# Reading a nanobody interface on an actinomycete cupin domain

The binder covers a patch of the target made of β-strand and adjoining loop. The strand offers exposed backbone and hydrophobic side chains, while the loop carries a proline and acidic residues. The target is a cupin type-2 domain-containing protein from Actinomycetes, and the binder is a 125-residue nanobody.

Target sequence: MVRWEQYGLGATMPFQAMWYSVPPGDESPIDQHPELELSIVVAGTAHVLAGGTEIEVPHGNAFLLDSSEAHVVQNRSADEVLTVFSAYWYPEAAAAAAGALAQQAAGPALTVTAGHD

Starting nanobody: DVQLVESGGGLVQPGGSLRLSCAASGRTFSLYAMGWFRQAPGKEREFVVAIGSGGTLFDAVSLEGRFTISRDNAKNTVYLQINSLRPEDTAVYYCASSSEESRSIRDPNSVDYYWGQGTLVTVSS

Folding the sequences together gives this model.
Amino acid sequence: MVRWEQYGLGATMPFQAMWYSVPPGDESPIDQHPELELSIVVAGTAHVLAGGTEIEVPHGNAFLLDSSEAHVVQNRSADEVLTVFSAYWYPEAAAAAAGALAQQAAGPALTVTAGHD
Amino acid sequence: DVQLVESGGGLVQPGGSLRLSCAASGRTFSLYAMGWFRQAPGKEREFVVAIGSGGTLFDAVSLEGRFTISRDNAKNTVYLQINSLRPEDTAVYYCASSSEESRSIRDPNSVDYYWGQGTLVTVSS
């Protein structure tokens, strides 16, 4: 198992991550924030309302939200919980971190223990 | 005026569990998101968990699912269940509420939330 902090990135990481779950038939709070957001649907199907548009995002797919883009994520299922993994970062922090990570692109490989070698 | 009062902190052993409470007053509690944050000695305040008015649950990935928020709207109270306590969970735990209906809670340094005064949890080895 590889933990975030093993690569010395914890205190300097340019993003935070959250799980969230939306009960059947419900929706998330209205959200609007300066951070950019990458969200991955892990279970269920998200209906994302942003900027006057709506997109449907089934599990295994992702959506992106721009800085300060107001959005709501709806769960229109009658009986399944919607589960989403979200990462957020500031545009300025992302630019600085991308520059630093690019200089460290040959850093240690992420060790994923699959258990079957 | 909105007031949030945390309780339930104390000294616990590693591996134990603890339930914190946050009693809210001064408005219709059920219309607002509620959240828990913590601040360890010498560290910045960090997000733990939150619950939206519609029941959407948020939790910090780094805390590995050991923290569960729930709410009882009839009692105007939100709870934090902490399981599998570790020494690094030693912190002052703060309850927060959004200032606007249907808004999320996530920023540990927001000046736009109502904040409680905190309750200390100490996990001794």

Residues are numbered sequentially along each chain, without an antibody numbering scheme. Every structure here is computed, and every gain, loss or lack of change is an estimate rather than a measurement.

At the start, binder L57 and D59 in CDR2 and V61 in the framework form backbone hydrogen bonds with target S21, W19 and A17. CDR3 reaches the loop around target I30, and binder R106 pairs with target E35. Each mutant is built on and compared with the parent sequence, meaning the best design so far.

## T56S+R103K

This mutant is predicted to boost binding. In CDR2, binder T56 lies against target Y20, S28 and P29 and hydrogen-bonds to the E27 backbone. The smaller serine gives these up and rests against target V22. In CDR3, R103 only grazes target P29, I30 and Q32, whereas lysine settles against I30. Binder R106 also gains a salt bridge to target E37.

The loops may seat more comfortably this way, though neither mutation can be credited alone. Both enter the parent sequence.

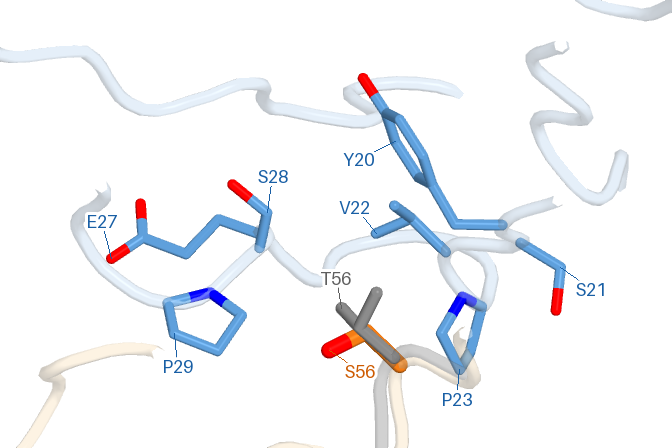
T56S beside target Y20, V22, E27, S28 and P29, with the old side chain in gray, the new one in orange and target residues in blue. Only one of the repeated predictions is pictured each time, with dashes for its possible hydrogen bonds; the text counts only contacts that most of the models share.

## G54R+S102Y+R106K

The modelled interaction gets much weaker. Binder G54 in CDR2 only brushes target P23 and D26, and arginine there forms a salt bridge with target E27. Y102 keeps the serine's backbone hydrogen bond to target I30. K106 retains the arginine's contacts with target M18, D31, H33 and Y88 but loses the bridge to E37, and binder S56 leaves target V22.

Lysine may span neighbouring carboxylates less well than arginine's broad guanidinium group, or the added bulk at 54 and 102 may disturb the fit. The parent sequence stays.

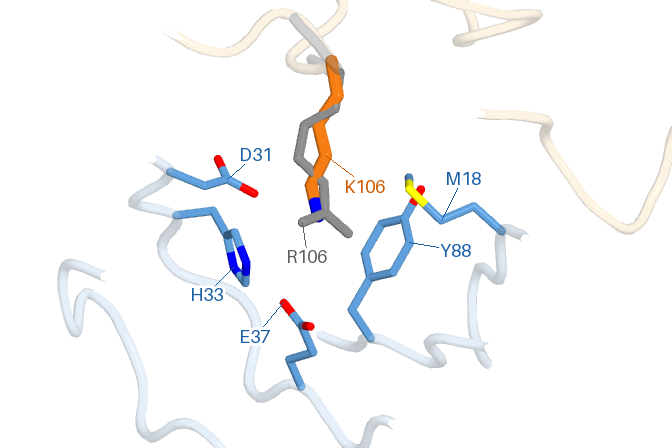
R106K with target M18, D31, H33, E37 and Y88.

## S102N

On its own, S102N ranks better. This CDR3 position makes the same backbone hydrogen bond to target I30 before and after, so the contacts do not explain the gain. Asparagine might favor the local loop shape, but that is conjecture. N102 is carried forward.

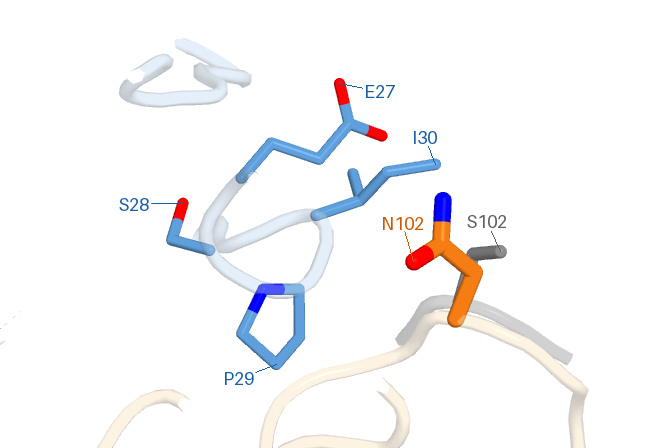
S102N beside target E27, S28, P29 and I30.

## E101R+S104A

Predicted binding is essentially unchanged. Binder position 101 in CDR3 has no lasting target contact with either charge. S104 hydrogen-bonds to target D31 and the I30 backbone, and alanine keeps only the backbone-to-backbone bond with I30 while still resting against D31. The serine hydroxyl therefore looks dispensable, unless E101R masks its loss. Neither mutation is adopted here.

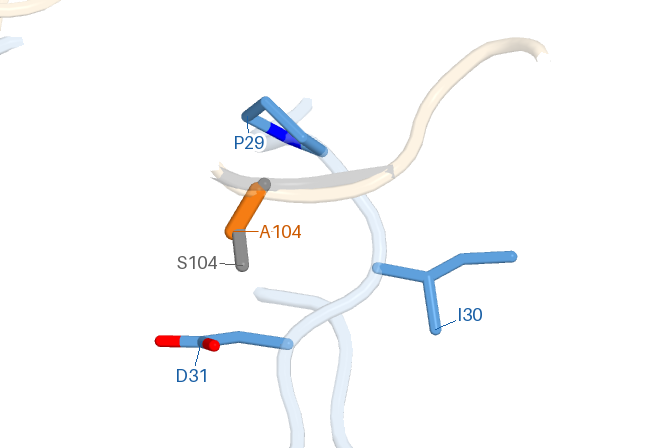
S104A next to target P29, I30 and D31.

## L31D

The mutant ranks about level with the parent sequence. Binder position 31, in CDR1, makes no consistent contact with the target as leucine or aspartate. Elsewhere, binder K103 comes against target I30, while N102 and A104's predecessor S104 lose their backbone hydrogen bonds to it. These shifts have no clear net effect, and the parent sequence is retained.

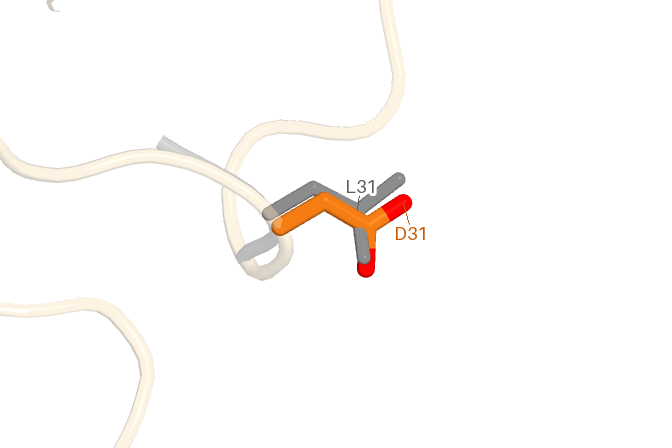
L31D on the binder, with no target residue near enough to be drawn.

## F58Y+N102S

Together these mutations are predicted to diminish binding. Binder F58 in CDR2 lies against target M18, Y20 and P29, as does tyrosine, and position 102 keeps its backbone bond to target I30. N102S undoes an earlier improvement and could account for the decline by itself. Whether the tyrosine hydroxyl also costs something on this largely nonpolar patch remains open. Both mutations are dropped.

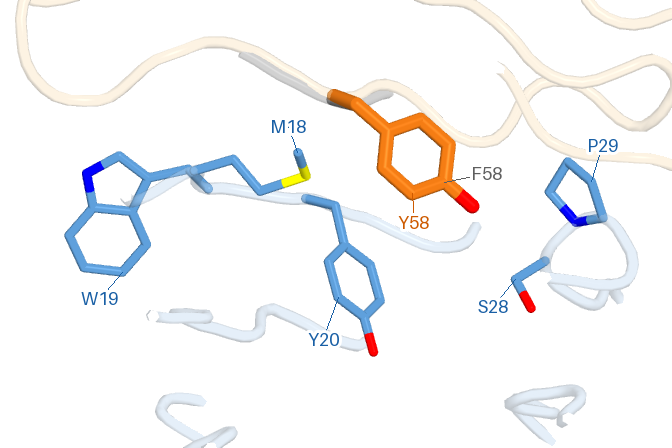
F58Y among target M18, W19, Y20, S28 and P29.

## S56Q+R106E

This pair ranks far worse, and the model cannot place the mutant reliably on the target. In the parent sequence, binder S56 touches target V22, while R106 lies against target M18 and H33, hydrogen-bonds to H33 and pairs with D31. Glutamate would bring a negative charge to an acidic site, making repulsion a plausible cause. The longer glutamine may also crowd position 56. Neither is kept.

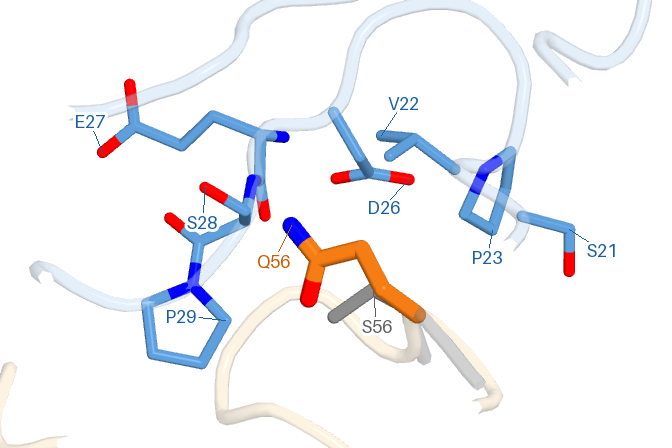
S56Q, with the mutant laid onto the parent sequence's pose, near target S21, V22, P23 and E27.

## S56Q+F58V

Predicted binding falls sharply, again without a trustworthy binding arrangement. Valine is probably too short to cover target M18, Y20 and P29 as the ring of binder F58 does. S56Q, at the contact with target V22, is shared with the previous mutant, which makes it suspect but does not isolate it. The parent sequence stands.

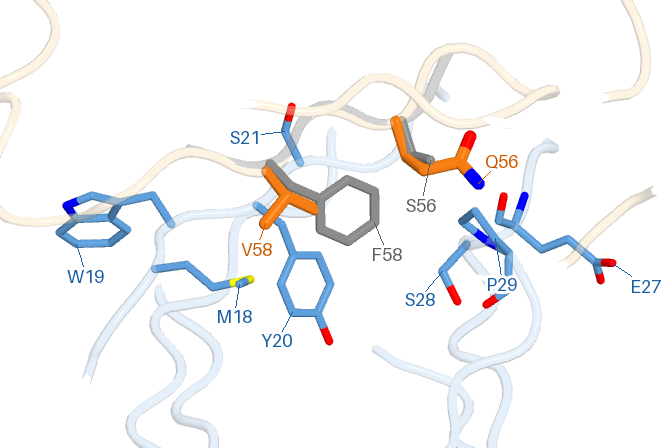
F58V and S56Q, with the mutant laid onto the parent sequence's pose, beside target M18, Y20, S21 and P29.

## L57R+F58I+N102Q

The modelled interaction is much weaker. Binder R57 and Q102 preserve the backbone bonds to target S21 and I30. I58 still touches target M18 and Y20 but no longer reaches P29, where binder S104 now makes contact. Binder R106 trades target D31 for E35, and binder E88 comes near the like-charged target E5.

Losing the aromatic ring is a reasonable explanation, although replacing the favorable N102 or adding charge at 57 may contribute. All three are discarded.

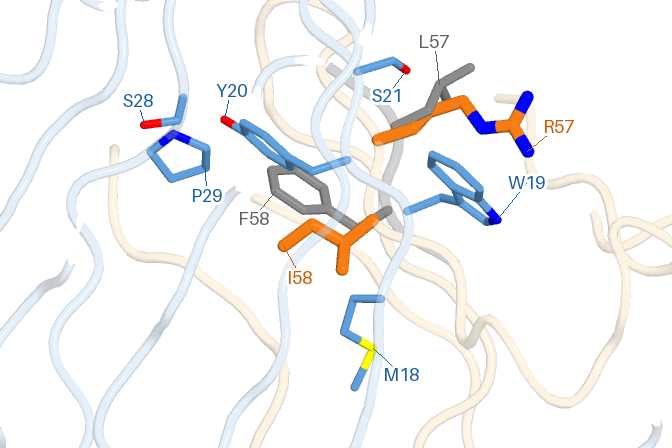
F58I and L57R along target M18, W19, Y20, S21 and P29.

## S104T

This single mutation ranks worse. Threonine keeps the backbone-to-backbone bond with target I30 and the contact with D31, but loses the serine's other hydrogen bonds to those residues. Binder K103 gains contact with I30.

Alanine loses the same bonds without an evident penalty, so their absence is an unlikely explanation. More probably, a β-branched side chain fits poorly this close to the target loop. S104 stays for now.

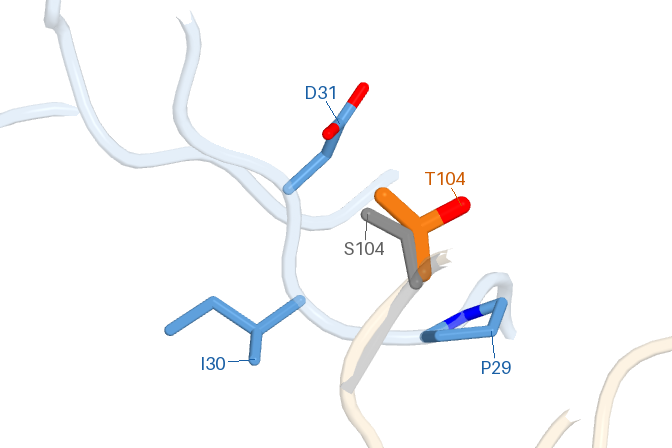
S104T beside target P29, I30 and D31.

## L31D+S104A+I105V

The combination is predicted to boost binding. Binder A104 keeps the backbone bond to target I30 and rests against target D31, without the hydroxyl's hydrogen bonds. Binder positions 31 and 105 have no persistent target contact before or after. Binder R106 adds a salt bridge to target E35.

L31D is neutral alone, and S104A is neutral alongside E101R. Trimming position 105 may help CDR3 present R106, but I105V is not tested separately and the mutations may act together. All three join the parent sequence.

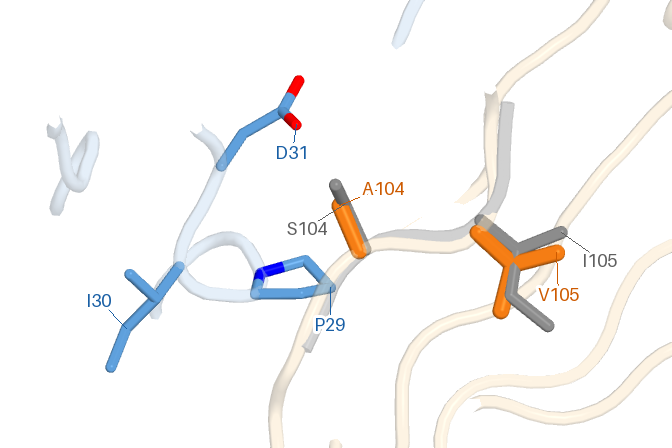
S104A and I105V near target P29, I30 and D31.

## A33L

With A33L, the modelled interaction weakens greatly. This binder CDR1 position only skims target P29 as either alanine or leucine, so the contacts offer no explanation. The larger side chain may crowd the neighbouring binder loops that face the target. Alanine remains.

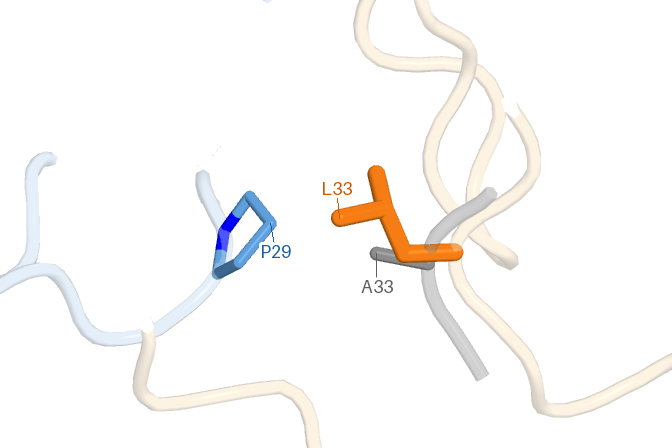
A33L near target P29.

## L57Y+D59V+K103Y

This mutant ranks much the same as the parent sequence. Binder Y57 and V59 preserve the backbone bonds to target S21 and W19, consistent with a strand pairing that depends little on these side chains. V59 and binder E64 gain contact with W19, and Y103 lies against target I30, which K103 only grazes in the parent sequence. The extra contact brings no net predicted benefit, and the mutations are not retained.

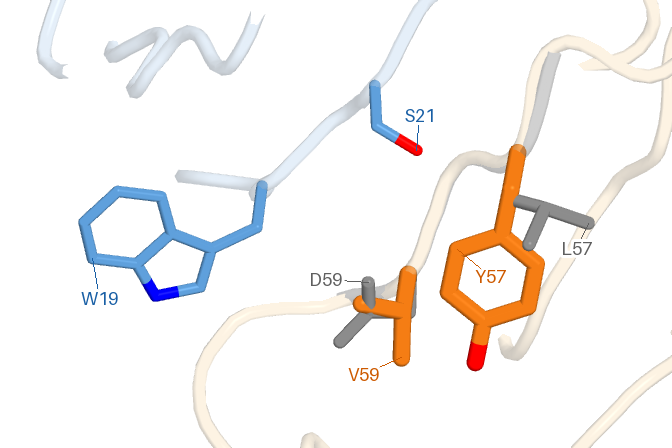
D59V and L57Y opposite target W19 and S21.

## R106Y

Tyrosine here is predicted to diminish binding. Binder R106 lies against target M18 and H33 and forms salt bridges with D31 and E35. Y106 retains only the H33 contact, while binder N102 gains one with target P29. An uncharged ring apparently cannot replace arginine's combination of a nonpolar stem and a positive tip. R106 is kept.

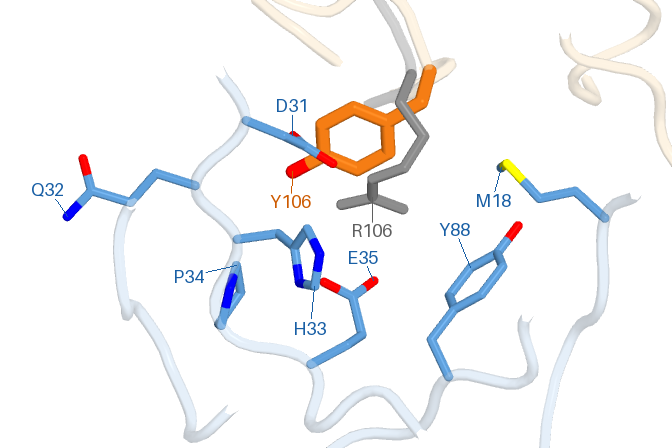
R106Y among target M18, D31, H33, E35 and Y88.

## S56I+R106K

The pair ranks far worse, and its position on the target is too uncertain to assign contacts. Isoleucine adds branched bulk where binder S56 meets target V22. Lysine preserves the charge at 106 but may not engage target D31 and E35 as arginine does. Either could be responsible, and neither is carried forward.

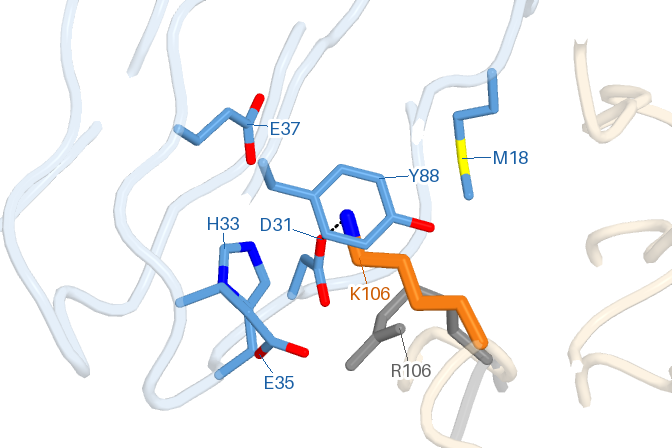
R106K with target M18, D31, H33, E35, E37 and Y88.

## The resulting design

The best design carries L31D+T56S+S102N+R103K+S104A+I105V. It ranks far better than the starting nanobody, and its interface is predicted with confidence.

Final sequence: DVQLVESGGGLVQPGGSLRLSCAASGRTFSDYAMGWFRQAPGKEREFVVAIGSGGSLFDAVSLEGRFTISRDNAKNTVYLQINSLRPEDTAVYYCASSSEENKAVRDPNSVDYYWGQGTLVTVSS

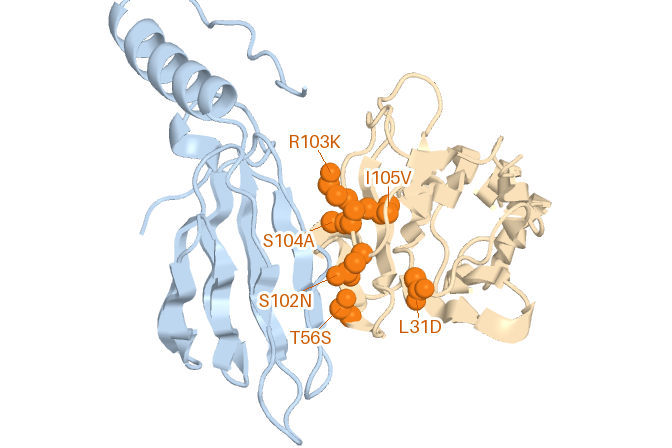
The whole final complex, with the target in pale blue, the binder in pale orange and side chains that differ from the start as orange spheres.

## What this target wants from a binder

The predictions favor backbone pairing of binder positions 57, 59 and 61 with target S21, W19 and A17. Side chains at 57 and 59 have some latitude. Nonpolar cover comes from binder V61 against target A17, M18, W19 and F85, from F47 against M18, and from F58 across M18, Y20 and P29. Every mutant replacing F58 ranks worse, although each carries other mutations too.

In CDR3, binder positions 102 and 104 hold the target I30 backbone. Asparagine is favored over serine at 102, and 104 accepts alanine or serine. Position 106 is best served by arginine, which reaches target D31 and E35 while lying against M18 and H33. Tyrosine there ranks worse, and the mutants containing lysine or glutamate rank far worse.

The predictions argue against leucine at binder position 33 and threonine at 104. They also suggest keeping 56 small, though glutamine and isoleucine appear there only in combinations. On this surface, added contacts alone are a poor guide to stronger predicted binding.